Client: How does a binder cover a greasy patch on a helix while also satisfying the acids and bases around it? That is the problem at this site on an alanine racemase N-terminal domain-containing protein from Pseudomonadota. The binder is a nanobody, numbered sequentially rather than by an antibody scheme.

Target sequence: MELFQVIHSVDRPKVAQTIARLAQEMGHCPEVFLQINTGEEPQKAGVMPSEADAFVAEARALDLPLRGLMCIPPVEEEPSLHFALLAKIAERNGLSGLSMGMSGDFESAIALGATHIRVGSAIFGERAYG

Starting nanobody: QVQLAETGGGLVQPGGARTLSCAASESILFFGIVGWYRQAPGKPRELVAEIFRGGSKLYGDSLKGRFTISRDNAANTVNLQMNNLAPEDTALYYCNALIGIGRRGVFYWGQGTQVTVSS

The two are predicted to dock like this:
């Protein structure tokens, strides 16, 4: 199996704004996924689920090539709840892409409808299975 | 199978207040979302409020700060406090919850409770 696609994680509005500026300067932008903090852990990356709709709207206003949403569920919690939450938010925002990172168990993400799998921890350099 | 039971509906005068309660057959501590929705006759169902497992809240745009969602862990309920009710708030109010079952999340709906605001 070979992974060719970079997974892009945008975890807050300032990062989205910076990417939009850099993409304009470079004349292109890879597809982006917005990271949602489905675990609601203040020290972790991603916007809170309650802020997700506003975050999607901002990304669209910035003309980012928005593909979908991403989450990394807490290691010690049931991953299915986090993926279902992510999928619900994506659906009500008209997004079809779901990138779900899981420590050691991507079968649950695929079973819940993940379209992209995060491999490793690198930002902007990580390939995705597509 | 998770069951959700709404209570607290009924007839209320304009300007009045009412608290709806959503009781669950399973512990609400493990629900990812509990939400209140409403549907008035001839209108689409709309979001009233959601409370997420970590305690953050989202309210529908049309409520103008008159409604408050809260979680009562001791009673195992999610409550909707409605203030300054008006005839446009007349609707069937539904509780909705996301719960993890095995390796999947499942959404459940209650049967609804009617709130009628009369002049």
């Amino acid at each position: 199996m070979e992974l060719f696609q970079v997974i892009h994680s945008v975890d807050r509005p300032k990062v989205a704004q910076t990417i939009a500026r850099l993409a304009q300067e470079m004349g292109h932008c890879p597809e982006v996924f917005l990271q949602i903090n489905t675990g609601e852990e203040p020290q972790k990356a991603g916007v809170m689920p309650s802020e997700a709709d506003a975050f999607v709207a901002e990304a669209r206003a910035l003309d980012l090539p928005l593909r979908g949403l991403m989450c990394i569920p807490p290691v010690e919690e049931e991953p299915s709840l986090h993926f279902a939450l992510l999928a619900k938010i994506a659906e009500r925002n008209g997004l079809s892409g779901l990138s779900m990172g899981m420590s050691g168990d991507f079968e649950s993400a695929i079973a819940l409808g993940a379209t992209h799998i995060r491999v490793g921890s690198a930002i902007f350099g990580e390939r995705a299975y597509g | 199978q998770v069951q959700l039971a709404e209570t607290g509906g009924g007839l209320v005068q304009p300007g009045g207040a009412r608290t709806l309660s959503c009781a669950a057959s399973e512990s609400i501590l493990f629900f990812g979302i509990v939400g209140w929705y409403r549907q008035a006759p001839g209108k689409p169902r709309e979001l009233v409020a959601e409370i997420f497992r970590g305690g953050s809240k989202l309210y529908g745009d049309s409520l103008k700060g008159r409604f408050t969602i809260s979680r009562d862990n001791a009673a195992n309920t999610v409550n909707l406090q409605m203030n300054n009710l008006a005839p446009e708030d007349t609707a069937l109010y539904y509780c909705n919850a996301l719960i993890g079952i095995g390796r999947r999340g499942v959404f459940y709906w209650g049967q609804g409770t009617q709130v009628t605001v009369s002049s």

Consultant: Every structure and binding effect discussed here is computed, with nothing measured. At the start, nanobody I33, F52 and L98 gather around target L85, with L98 also covering L81 and A84. Around them, nanobody E50 forms a salt bridge with target R92, R53 forms one with target E77, and CDR2 hydrogen-bonds to target E40. Each candidate is compared with the template, meaning the best design so far.

Client: What does L98F in CDR3 do?

Consultant: It is disfavored by the calculation, so leucine stays. L98 rests against target L81, A84 and L85, whereas the phenylalanine candidate cannot be placed reliably on the target. The ring may be too bulky for this spot, though there are no trustworthy new contacts to confirm that.

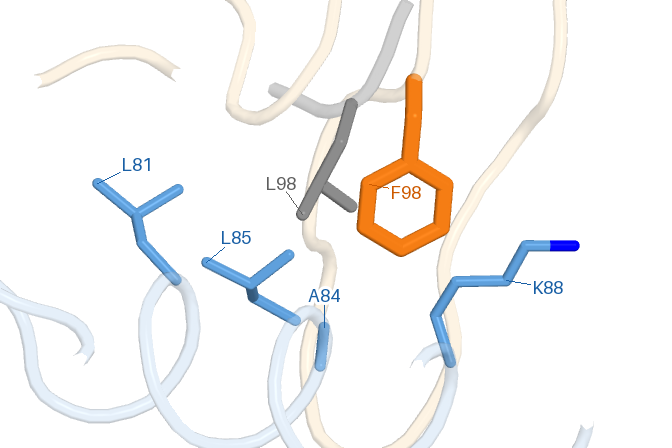
Nanobody L98F, with the old side chain in gray, the new one in orange, and target L81, A84, L85 and K88 in blue. Dashes in these pictures mark polar contacts in a single prediction; the description keeps to bonds found in a majority of the models.

Client: And F52G in CDR2?

Consultant: That is a large predicted loss. The F52 ring lies across target P49, S50 and L85, and with glycine the binding arrangement becomes uncertain. Removing the side chain probably uncovers nonpolar surface, and it may also loosen the loop.

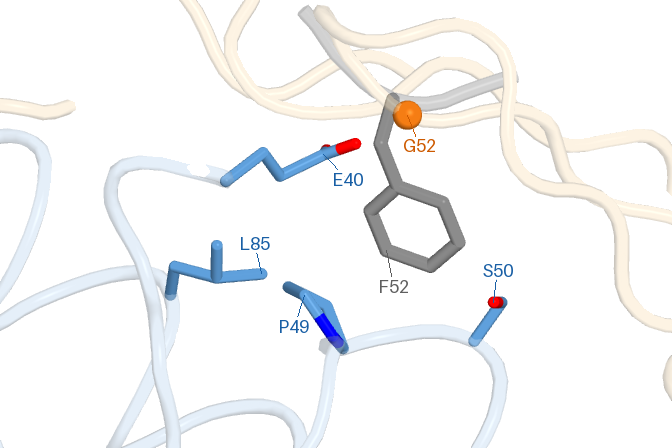
Nanobody F52G beside target E40, P49, S50 and L85.

Client: How about F31S/F52L, spanning CDR1 and CDR2?

Consultant: The pair is strongly disfavored. In the template, F31 only grazes target L81, while F52 covers P49, S50 and L85. With both rings replaced, no dependable model of the complex emerges. Those old contacts make position 52 the likelier cause, but this candidate cannot separate the changes.

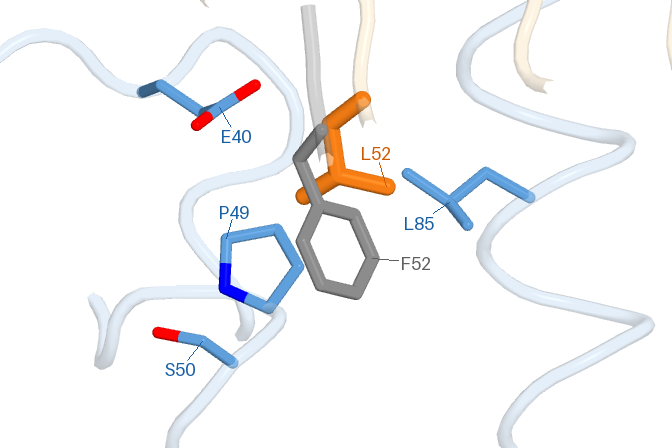
The F52L change with target E40, P49, S50 and L85.

Client: What happens with G32Q in CDR1?

Consultant: The prediction is about level, and the template keeps glycine. G32 brushes target L81. Glutamine reaches T38, H82 and L85 as well, but all only lightly. Elsewhere, nanobody R103 gains packing against target E78 and a backbone hydrogen bond to S80, with no evident net benefit.

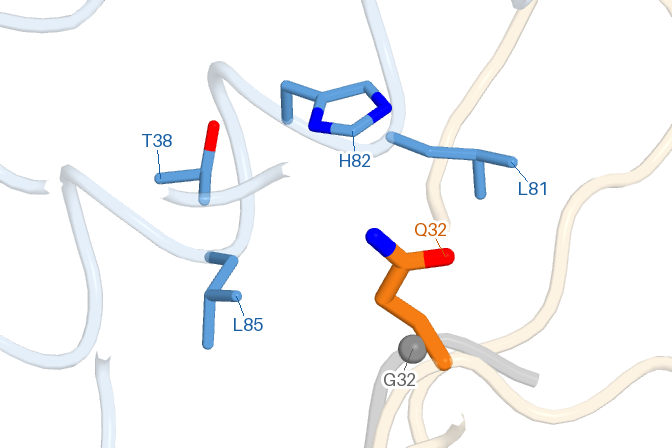
Nanobody G32Q near target T38, L81, H82 and L85.

Client: What about L58N in CDR2?

Consultant: A predicted gain, and this candidate becomes the template. Leucine and asparagine both make only glancing contact with target S50, D53 and R92, so the local contacts do not explain it. A small amide plausibly suits these polar neighbors better than a hydrocarbon does. Nanobody R103 also picks up a backbone hydrogen bond to target S80, but that appears with G32Q too, without a gain.

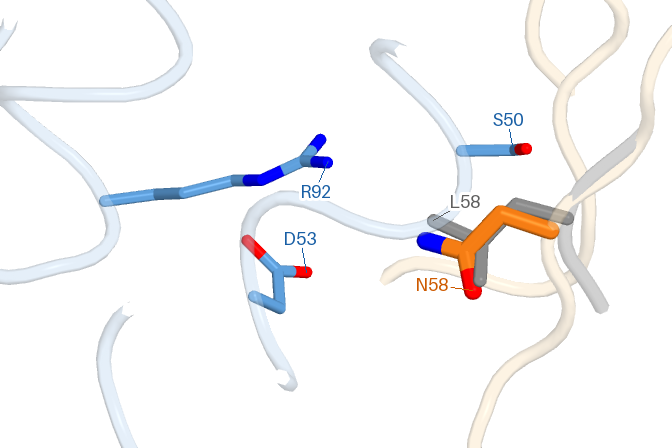
Nanobody L58N with target S50, D53 and R92.

Client: How does G54R, in the same loop, fare?

Consultant: It makes little predicted difference and is not kept. The backbone hydrogen bond to target E40 survives, and arginine adds packing against that residue. The cost of ordering a long, flexible side chain may cancel what the contact offers.

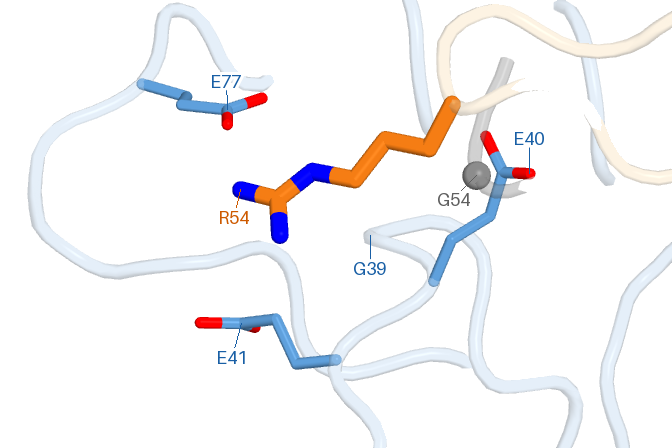
Nanobody G54R beside target G39, E40, E41 and E77.

Client: And G100L in CDR3?

Consultant: This change is favored by the calculation and joins L58N in the template. Glycine hardly reaches target L81, while leucine settles against target E78. Although glutamate ends in a charge, its stem is nonpolar, and leucine may profit from covering it. Replacing glycine could also steady the loop.

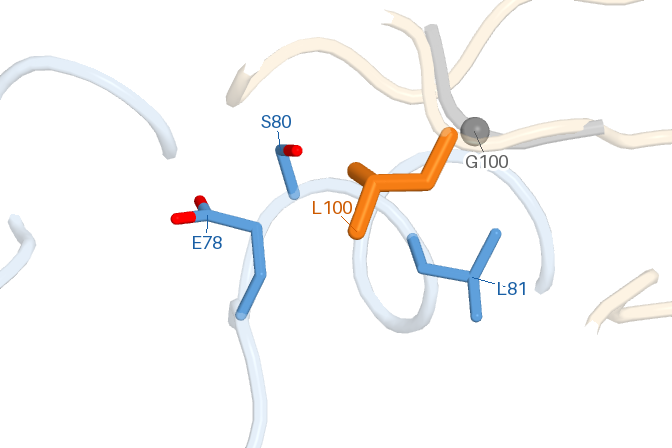
Nanobody G100L with target E78, S80 and L81.

Client: What comes of I33E/S56G, in CDR1 and CDR2?

Consultant: Together they give a predicted gain, and both are carried forward. Like isoleucine, E33 lies against target L85, but it adds a salt bridge to K88, a sensible match for a place where a nonpolar patch meets a positive charge. G56 gives up serine's hydrogen bonds to target E40 and S50, keeping only faint contact, and nanobody L98 loses its packing against target A84. The salt bridge is an attractive explanation, but neither change is tested alone.

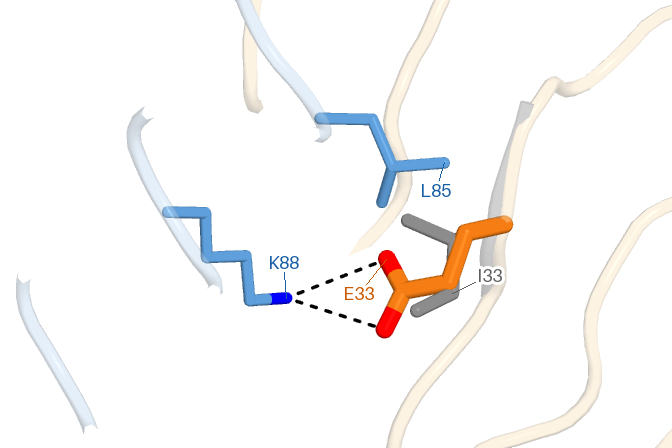
The I33E change beside target L85 and K88.

Client: What does G54S in CDR2 do?

Consultant: The outcome is essentially unchanged, so glycine remains. Serine keeps the backbone hydrogen bond to target E40 and adds a side-chain hydrogen bond and packing there. Such a bond may merely replace those that both groups would make with water.

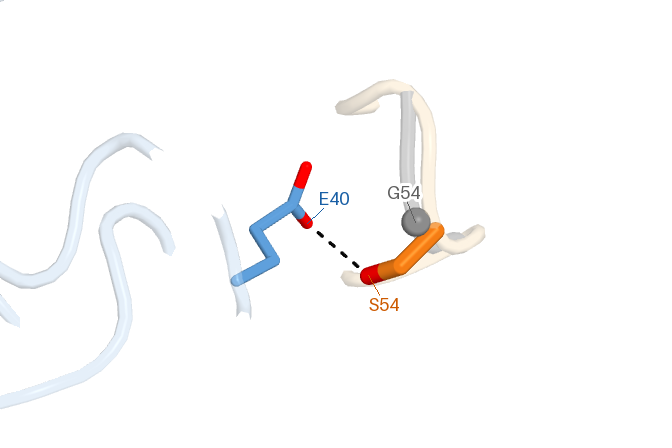
Nanobody G54S next to target E40.

Client: And G105N in CDR3?

Consultant: It brings a predicted loss and is dropped. G105 uses its backbone to hydrogen-bond to target S80. Asparagine instead bonds to the S80 side chain and the backbone of S80 and L81, and presses against S80 and A84. Meanwhile, nanobody L100 loses the packing it has in the template against target L81, and R103 loses its backbone bond to S80. The new side chain seems to make its contacts by displacing the rest of the loop.

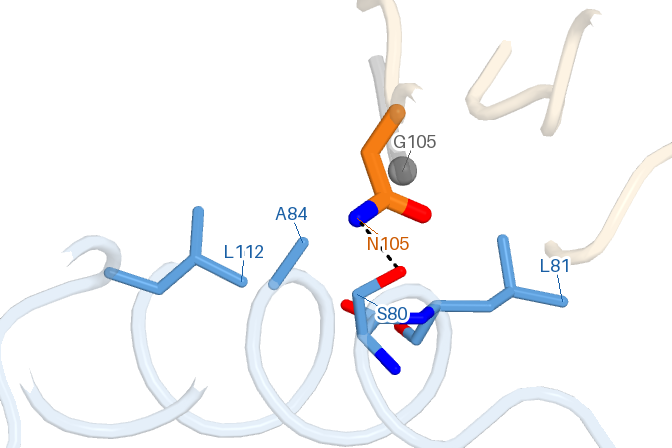
Nanobody G105N with target S80, L81, A84 and L112.

Client: How does F52L in CDR2 do by itself?

Consultant: The calculation disfavors it heavily. Leucine still meets target P49 and S50 but no longer packs against L85. Nanobody F107 gains contact with L85, and a close approach of like charges between nanobody E50 and target D53 disappears, yet these do not compensate. Taken with F52G, this suggests that the position needs the reach and broad face of the ring, beyond simply being hydrophobic.

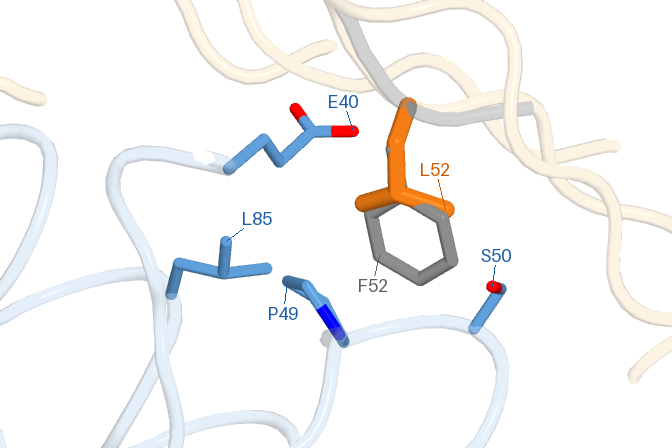
Nanobody F52L beside target E40, P49, S50 and L85.

Client: What about N96Q at the base of CDR3?

Consultant: It comes out about even, and asparagine stays. Either amide hydrogen-bonds to target K88, whose flexible side chain can presumably adjust to the extra length.

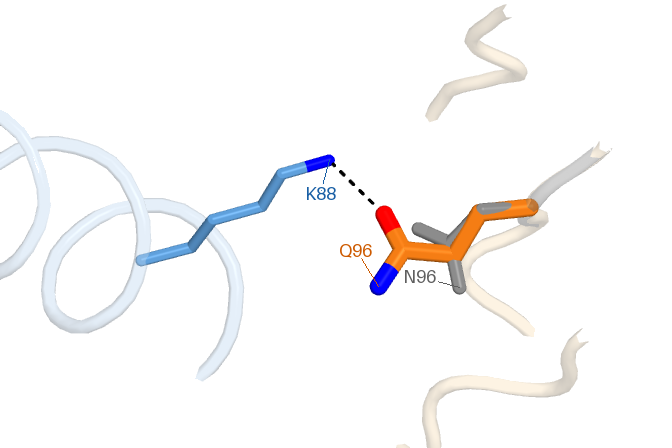
Nanobody N96Q next to target K88.

Client: And G32S in CDR1?

Consultant: There is no clear predicted gain or loss, so the template stands. Serine turns glycine's light touch on target L81 into real packing. Since glutamine is also neutral, this position appears to tolerate a side chain without needing one.

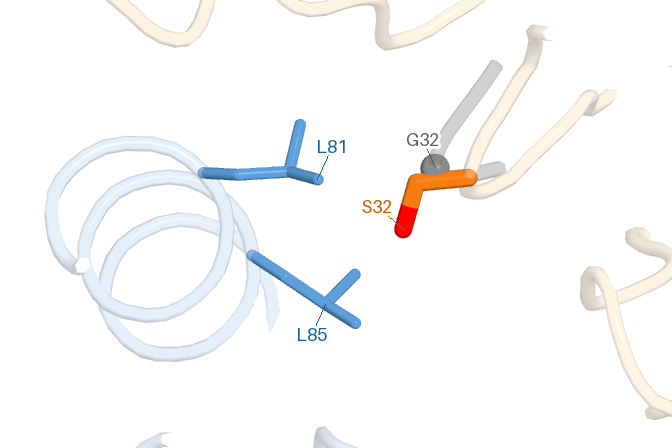
Nanobody G32S near target L81 and L85.

Client: What is the result of N96G/R104I, both in CDR3?

Consultant: A predicted loss, and neither change is kept. Glycine removes the hydrogen bond from position 96 to target K88, while position 104 only skims target S80 as either arginine or isoleucine. Nanobody E50 gains a salt bridge to K88, but E33 loses packing against target L85, and F107 against A84. The missing amide may reorganize the groups around K88, although an effect of R104I cannot be excluded.

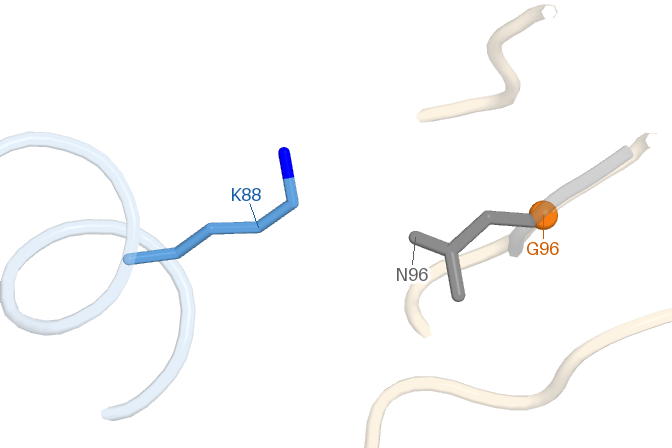
The N96G change beside target K88.

Client: How does L98F in CDR3 behave on the present template?

Consultant: Here it is a large predicted loss. Phenylalanine retains leucine's contacts with target L81 and L85 and adds A84, but nanobody G105 loses its backbone hydrogen bond to target S80. The ring may wedge CDR3 away from the helix. Crowding would fit the loss on both templates.

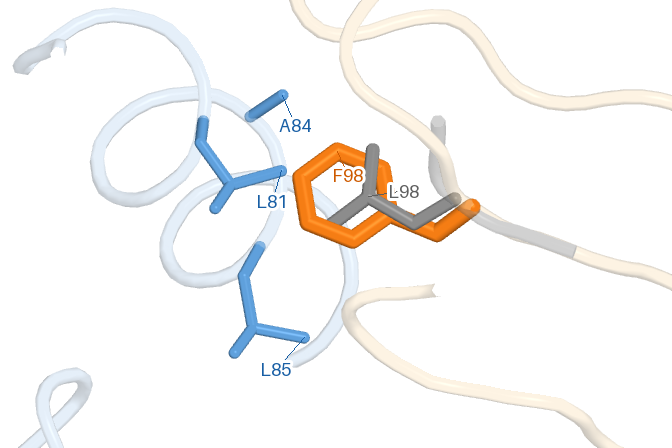
Nanobody L98F with target L81, A84 and L85.

Client: And G54R in CDR2 on this template?

Consultant: The calculation is again indifferent, and glycine stays. Besides keeping the backbone bond to target E40, arginine lies against E40, hydrogen-bonds to the G39 backbone and forms a salt bridge with E77. Nanobody G56 also gains a backbone bond to E40. Glycine, serine and arginine all fare alike, which suggests that the backbone bond they share matters more than the side chain.

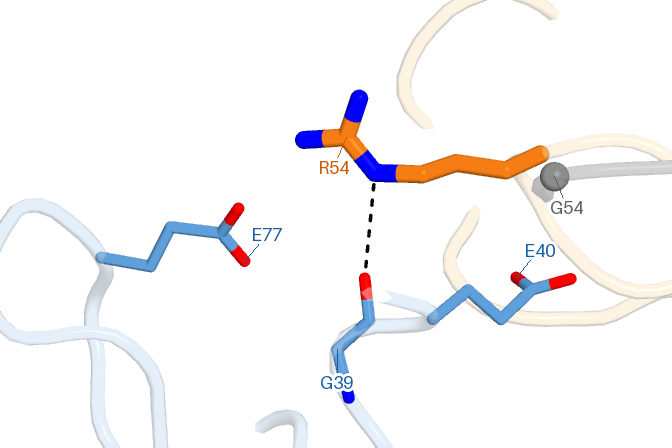
Nanobody G54R beside target G39, E40 and E77.

Client: What does K57R in CDR2 do?

Consultant: It leaves the prediction much as it is and is not adopted. Lysine and arginine both sit at the fringe of target S50, so the change preserves the charge and creates no new interaction.

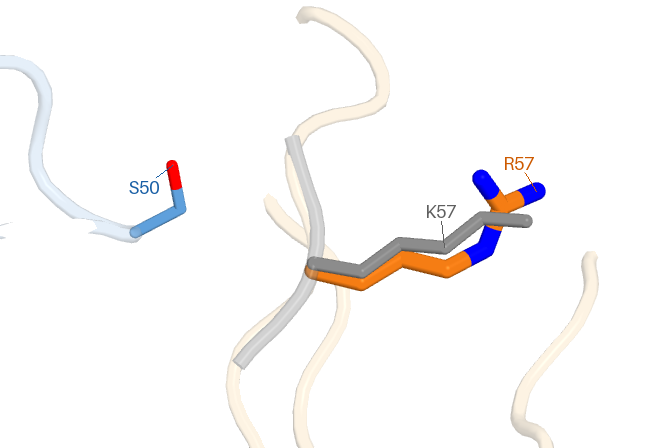
Nanobody K57R near target S50.

Client: How about F107L in CDR3?

Consultant: This is roughly neutral, and the template keeps phenylalanine. The ring covers target A84 and K88, while leucine covers only K88. Nanobody L98 picks up A84 and E33 gains packing against K88, though framework Y37 loses its hydrogen bond to that lysine. Neighbors seem able to make up for a smaller side chain here.

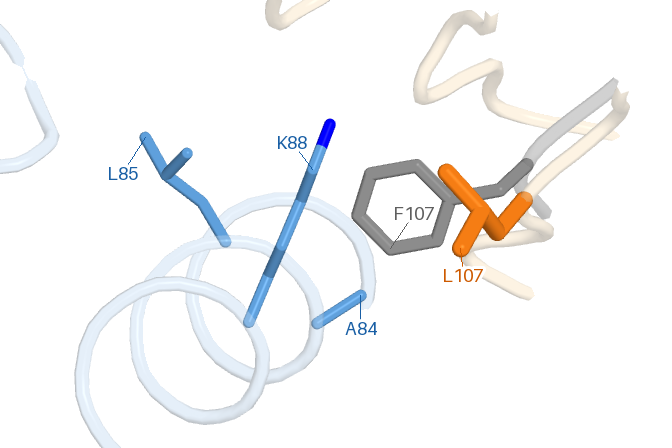
Nanobody F107L with target A84, L85 and K88.

Client: Which design is best overall?

Consultant: The one carrying I33E/S56G/L58N/G100L, a large predicted gain over the start, with a confidently modelled interface. In this complex, nanobody N58 lies against target S50 and hydrogen-bonds to D53, and L100 covers target E78 and L81.

Final nanobody: QVQLAETGGGLVQPGGARTLSCAASESILFFGEVGWYRQAPGKPRELVAEIFRGGGKNYGDSLKGRFTISRDNAANTVNLQMNNLAPEDTALYYCNALILIGRRGVFYWGQGTQVTVSS

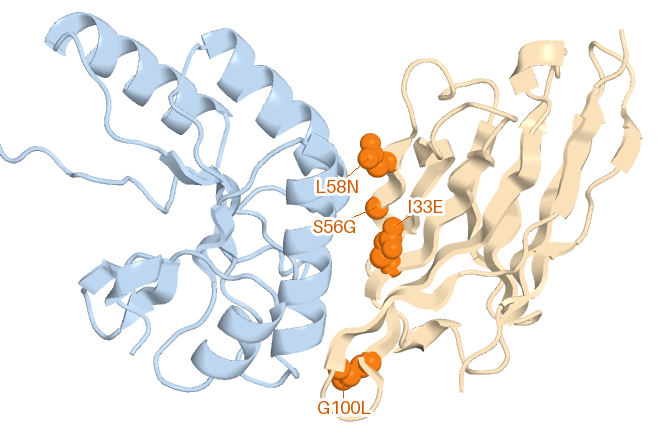
The whole final complex, with the target in pale blue, the nanobody in pale orange and side chains that differ from the start as orange spheres.

Client: So what does this target want from a binder?

Consultant: The predictions favor a closely fitted hydrophobic center. That means phenylalanine at nanobody position 52, spanning target P49, S50 and L85, and leucine at 98, against target L81 and L85. Leucine at 100 extends the packing to target E78.

Around that center, they favor polar partners: asparagine at 58 near target S50 and D53, and an amide at 96 for target K88. Glutamate at 33 also engages K88, though it is favored only as tested, together with glycine at 56. The salt bridges from nanobody E50 to target R92 and from R53 to target E77 appear in both the starting and final designs, but no change tests them. Backbone hydrogen bonds hold CDR2 to target E40 and CDR3 to target S80, where glycine is preferred to asparagine at 105.

The calculation argues against shrinking F52, enlarging L98 to a ring, making the N96G/R104I pair, or disturbing the CDR3 backbone at target S80. The changes tried at 32, 54, 57 and 107 make little difference. Extra contacts alone do not ensure a predicted gain, especially when they cost the loop its existing fit.